Q: The target is a bacterial type 11 methyltransferase: MKSIHYILFALCLYTCGTNASAQTRYLNKAGDPNGIDKWYMGRQIAHVMSHFGIEWLERPEREFEENTTTLIKNLQLQPGMNVADIGAGSGYHSRLISKQIEKGKVYAVDVEPIMLVYLKQRIVQENLQNIVPVLGTISSVSLPNESVDMMLLVDVYHEFSYPYEMSQSMFNALKPNGKLVLVEFRAEDESVPIKTIHKMSEAQAVKELKAVGFRLEKNMKNLPWQHCMIFIKE

The starting binder is a nanobody: ELQLVESGGGLVQAGGSLTVSCAASGFPINYFLMHWSRQAPGKERELVATIKIDGKTKYADTVKGRFTISRDNAKNTLYLQMNSLKPEDTAMYYCARDVGWRPNFYYWGQGTQVTVSG

Where do they meet?

A: The binder's CDR1 rests on target Phe52, while CDR2 lies by target Pro33, Asp37 and His47. CDR3 reaches into a pocket that includes target Trp56, Phe185 and His198, beside the loop carrying Lys195. Numbering is sequential along each chain and follows no antibody scheme. All structures and binding effects here are computed, not measured.

Q: Is the first candidate, P28A, predicted to improve on the start?

A: No, it is a step backward. Pro28 in CDR1 lies against target Phe52, and alanine probably offers that ring too little surface, though the variant cannot be placed reliably.

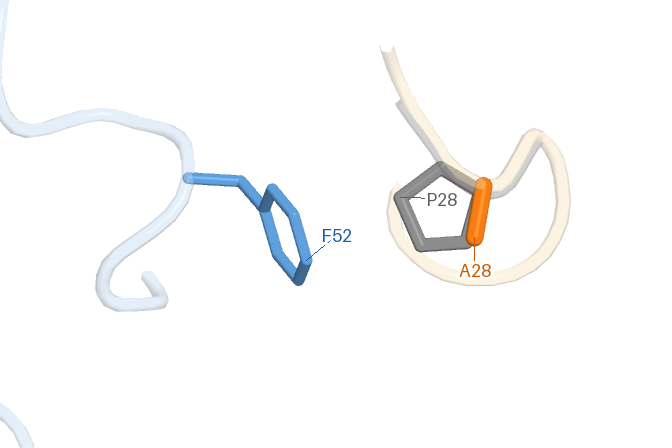
P28A is overlaid on the earlier pose beside target Phe52, with the old side chain gray, the new one orange and the target blue. Here and below, any dashes link polar atoms that lie close in one sampled model; the description keeps to bonds found in a majority of the models.

Q: Does I53E favor or disfavor complex formation?

A: It is predicted to disfavor it. Ile53 in CDR2 touches target His47. The variant's pose is uncertain, but a charged group may be a poor substitute in that nonpolar contact.

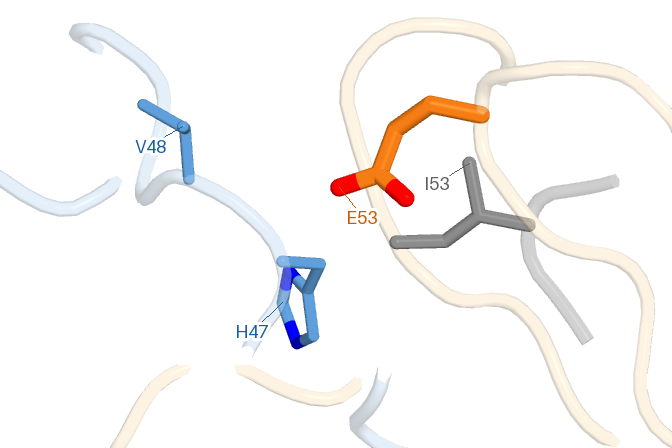
I53E is shown with target His47 and Val48.

Q: Could K56N give the binder a tighter hold?

A: No, the predicted hold stays similar. Lys56 in CDR2 forms a salt bridge with target Asp37, while asparagine finds no lasting partner, so that bridge seems dispensable. The start remains the best design so far.

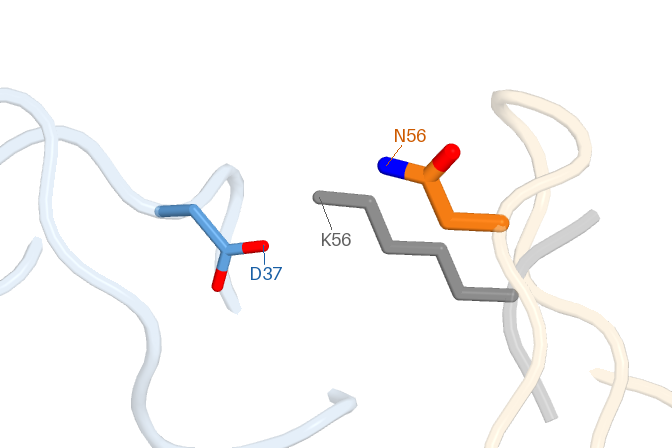
K56N is shown with target Asp37.

Q: Is the W101Q variant a tighter or a looser binder?

A: Looser, by prediction. Trp101 in CDR3 fills the pocket, touching target Trp56, His158, Phe185, Ile194 and His198, among others. Glamine's place there is unresolved, but this smaller, polar side chain probably cannot replace a broad aromatic ring.

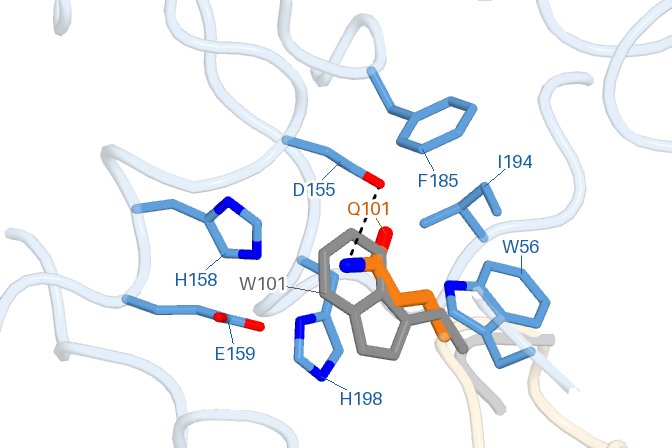
W101Q is shown with target Trp56, His158, Phe185, Ile194 and His198.

Q: What is G100Y likely to do to binding?

A: It is predicted to enhance it greatly, and the mutation is carried forward. Gly100 in CDR3 offers only a backbone hydrogen bond to target Lys195. Tyrosine lies against target Val48 and Met49, and its backbone bonds to target His198.

Binder Tyr31 also gains contact with target Ser50, and the backbone of binder Val99 bonds to target Lys195. The added packing plausibly outweighs two losses: the salt bridge from binder Arg97 to target Glu55, and binder Trp101's contact with target Glu159.

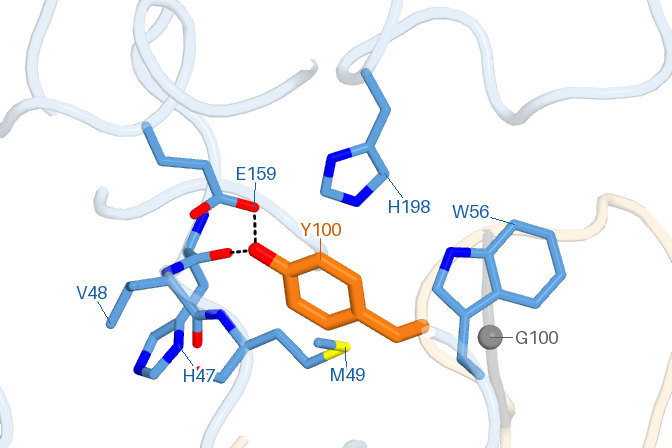
G100Y is shown with target Val48, Met49, Trp56 and His198.

Q: Is P103L a gain or a loss for binding?

A: A large predicted loss. Pro103 in CDR3 sits against target Pro193, Ile194 and Lys195. Leucine keeps those contacts and adds a backbone hydrogen bond to Pro193. However, binder Trp101 loses target Met49, and binder Arg102 approaches the like-charged target Arg59, so the cost may lie in shifted neighbors.

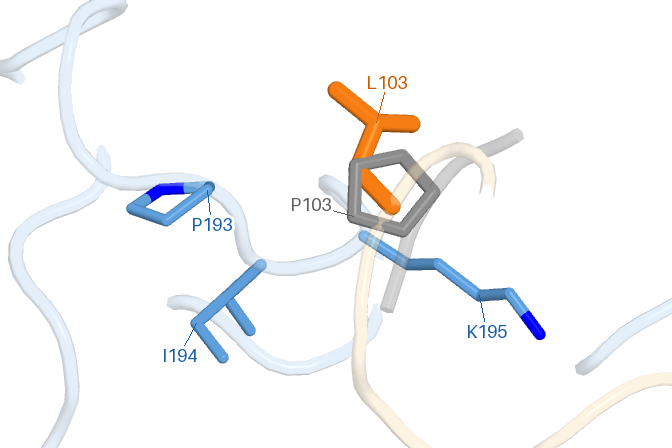
P103L is shown with target Pro193, Ile194 and Lys195.

Q: Is D98Q expected to improve on the best design so far?

A: No, it is a long step backward. Asp98 in CDR3 pairs with target Lys195. Neutral glutamine cannot form that salt bridge, which suggests the charge matters, although no dependable pose emerges.

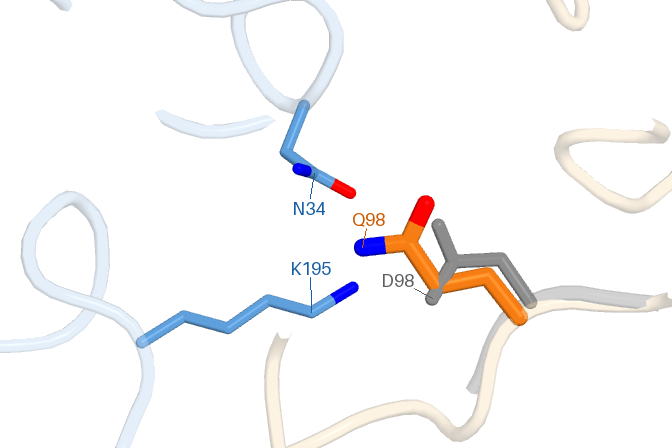
D98Q is overlaid on the earlier pose with target Asn34 and Lys195.

Q: Is complex formation favored or disfavored by P103Y?

A: Strongly disfavored, in the prediction. A bulky tyrosine may not fit where the binder's proline meets target Pro193 through Lys195, but its own contacts are unresolved.

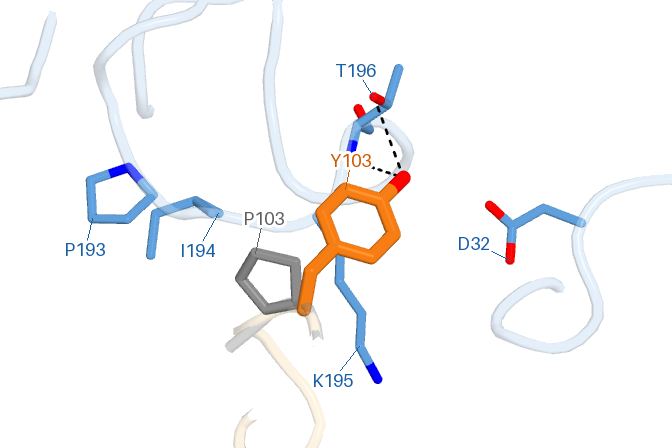
P103Y is shown with target Pro193, Ile194, Lys195 and Thr196.

Q: Could W101P tighten the hold?

A: No, the modelled hold is far looser. Proline keeps the backbone hydrogen bond to target Lys195 and still touches target Trp56, Ile194 and His198, but loses Met49, Asp155, His158 and Phe185. It apparently leaves much of the pocket empty.

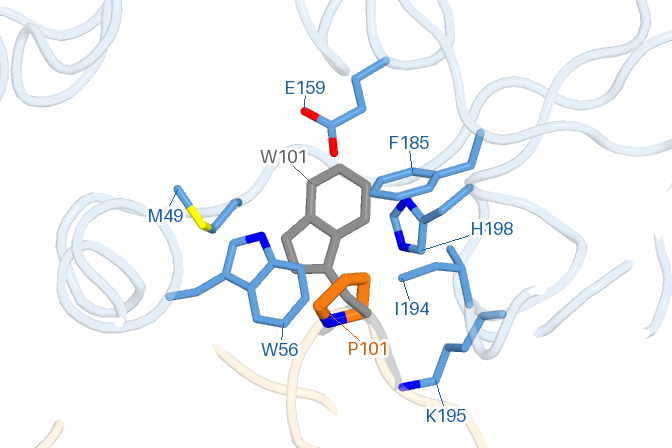
W101P is shown with target Met49, Trp56, Phe185, Lys195 and His198.

Q: Does V99P make a tighter or a looser binder?

A: A much looser one, as computed. Val99 in CDR3 bonds through its backbone to target Lys195, which proline only grazes. Proline restricts the backbone and lacks an amide hydrogen, either of which could upset this loop.

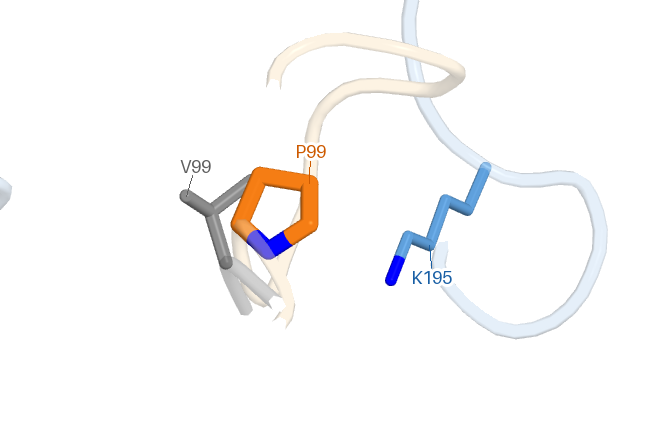
V99P is shown with target Lys195.

Q: What is F32N+W101M likely to do?

A: It is predicted to diminish binding sharply. The binder gives up two aromatic side chains, Phe32 against target Phe52 and Trp101 in the pocket. The new arrangement is uncertain, and neither mutation can be blamed alone.

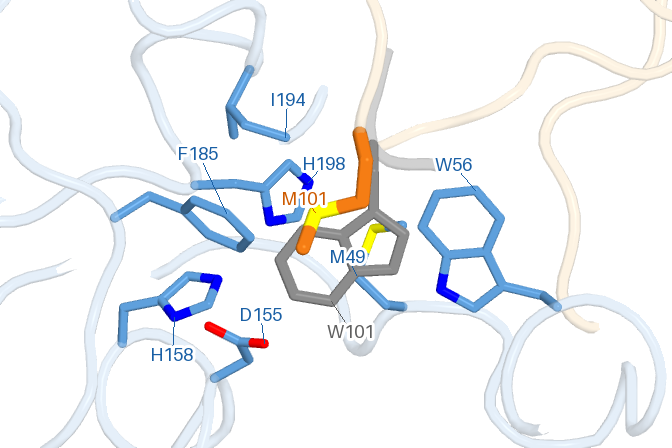
W101M is shown with target Met49, Trp56, His158 and Phe185.

Q: Is W101P+P103V a gain or a loss?

A: A heavy predicted loss, with no trustworthy pose. Both the pocket-filling ring and the proline against target Pro193 are replaced. W101P already fares badly alone, so valine's share is unclear.

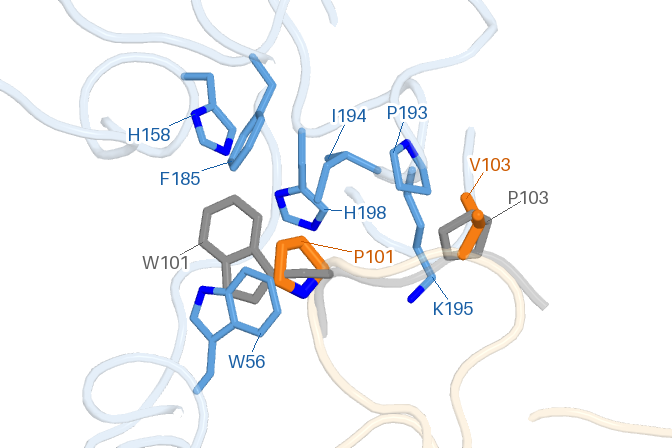
W101P+P103V is shown with target Trp56, Phe185, Pro193 and Ile194.

Q: Is K52R predicted to be an improvement?

A: Yes, and it joins G100Y in the best design so far. In CDR2, both lysine and arginine touch target Pro33 and form a salt bridge with target Asp37. Arginine's broader charged group may pair better, but the unchanged contacts do not explain the gain.

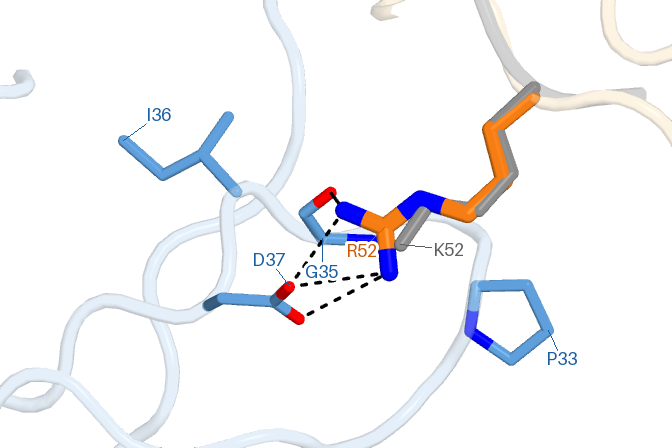
K52R is shown with target Pro33, Gly35, Ile36 and Asp37.

Q: Does P103L+F105S favor or disfavor the complex?

A: It is predicted to favor it, and both mutations are kept. Binder Leu103 touches target Pro193 and Ile194 and adds a backbone hydrogen bond to Pro193. Binder Tyr100 gains a hydrogen bond to target Glu55 while losing its backbone bond to target His198.

Neither phenylalanine nor serine at binder position 105 makes steady target contact. Since P103L alone is a large loss, serine may help the loop accommodate leucine. But F105S is never tried alone, and this candidate also carries K52R.

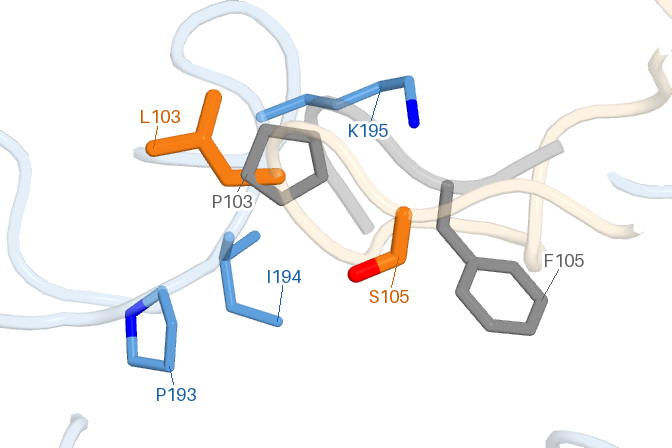
P103L+F105S is shown with target Pro193, Ile194 and Lys195.

Q: Could W101T give a tighter hold?

A: No, the predicted hold is much looser. Threonine retains the backbone bond to target Lys195, but loses the hydrogen bond to target His198 and contact with target Met49, Asp155, His158, Glu159 and Phe185. It seems too small to span the pocket.

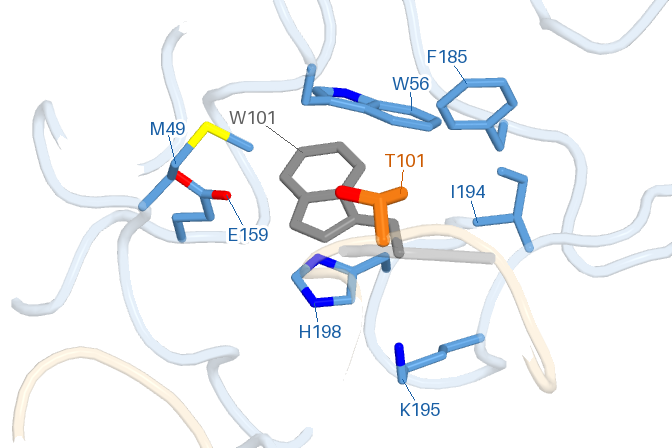
W101T is shown with target Met49, Trp56, Glu159, Phe185 and His198.

Q: Which design is best overall?

A: K52R+G100Y+P103L+F105S, which has a confidently modelled interface and is predicted to bind far better than the start: ELQLVESGGGLVQAGGSLTVSCAASGFPINYFLMHWSRQAPGKERELVATIRIDGKTKYADTVKGRFTISRDNAKNTLYLQMNSLKPEDTAMYYCARDVYWRLNSYYWGQGTQVTVSG

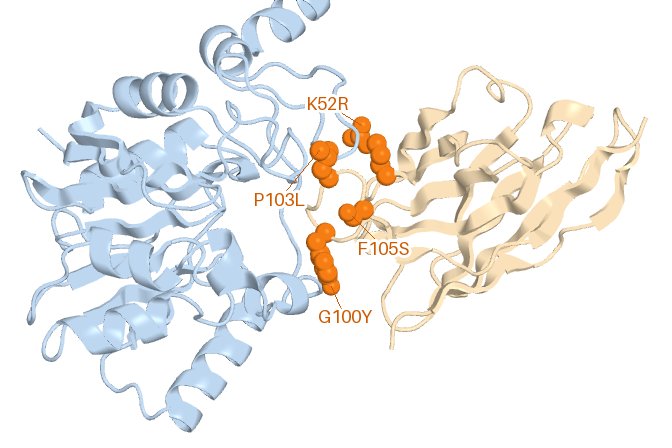
The final complex shows the target in pale blue and the binder in pale orange, with the mutated side chains as orange spheres.

Q: What does this target want from a binder?

A: The predictions favor two aromatic residues in CDR3: Trp101 filling the pocket and Tyr100 beside target Met49 and Trp56. They also favor a negative Asp98 facing target Lys195. In the other binder loops, they prefer Pro28 against target Phe52, nonpolar Ile53 against target His47, and Arg52 paired with target Asp37, while the charge on binder Lys56 appears optional.

They argue against shrinking binder Trp101, neutralizing Asp98, or placing glutamate at position 53, proline at 99 or tyrosine at 103. Leucine at 103 is favored only in the design that also carries Ser105 and Arg52.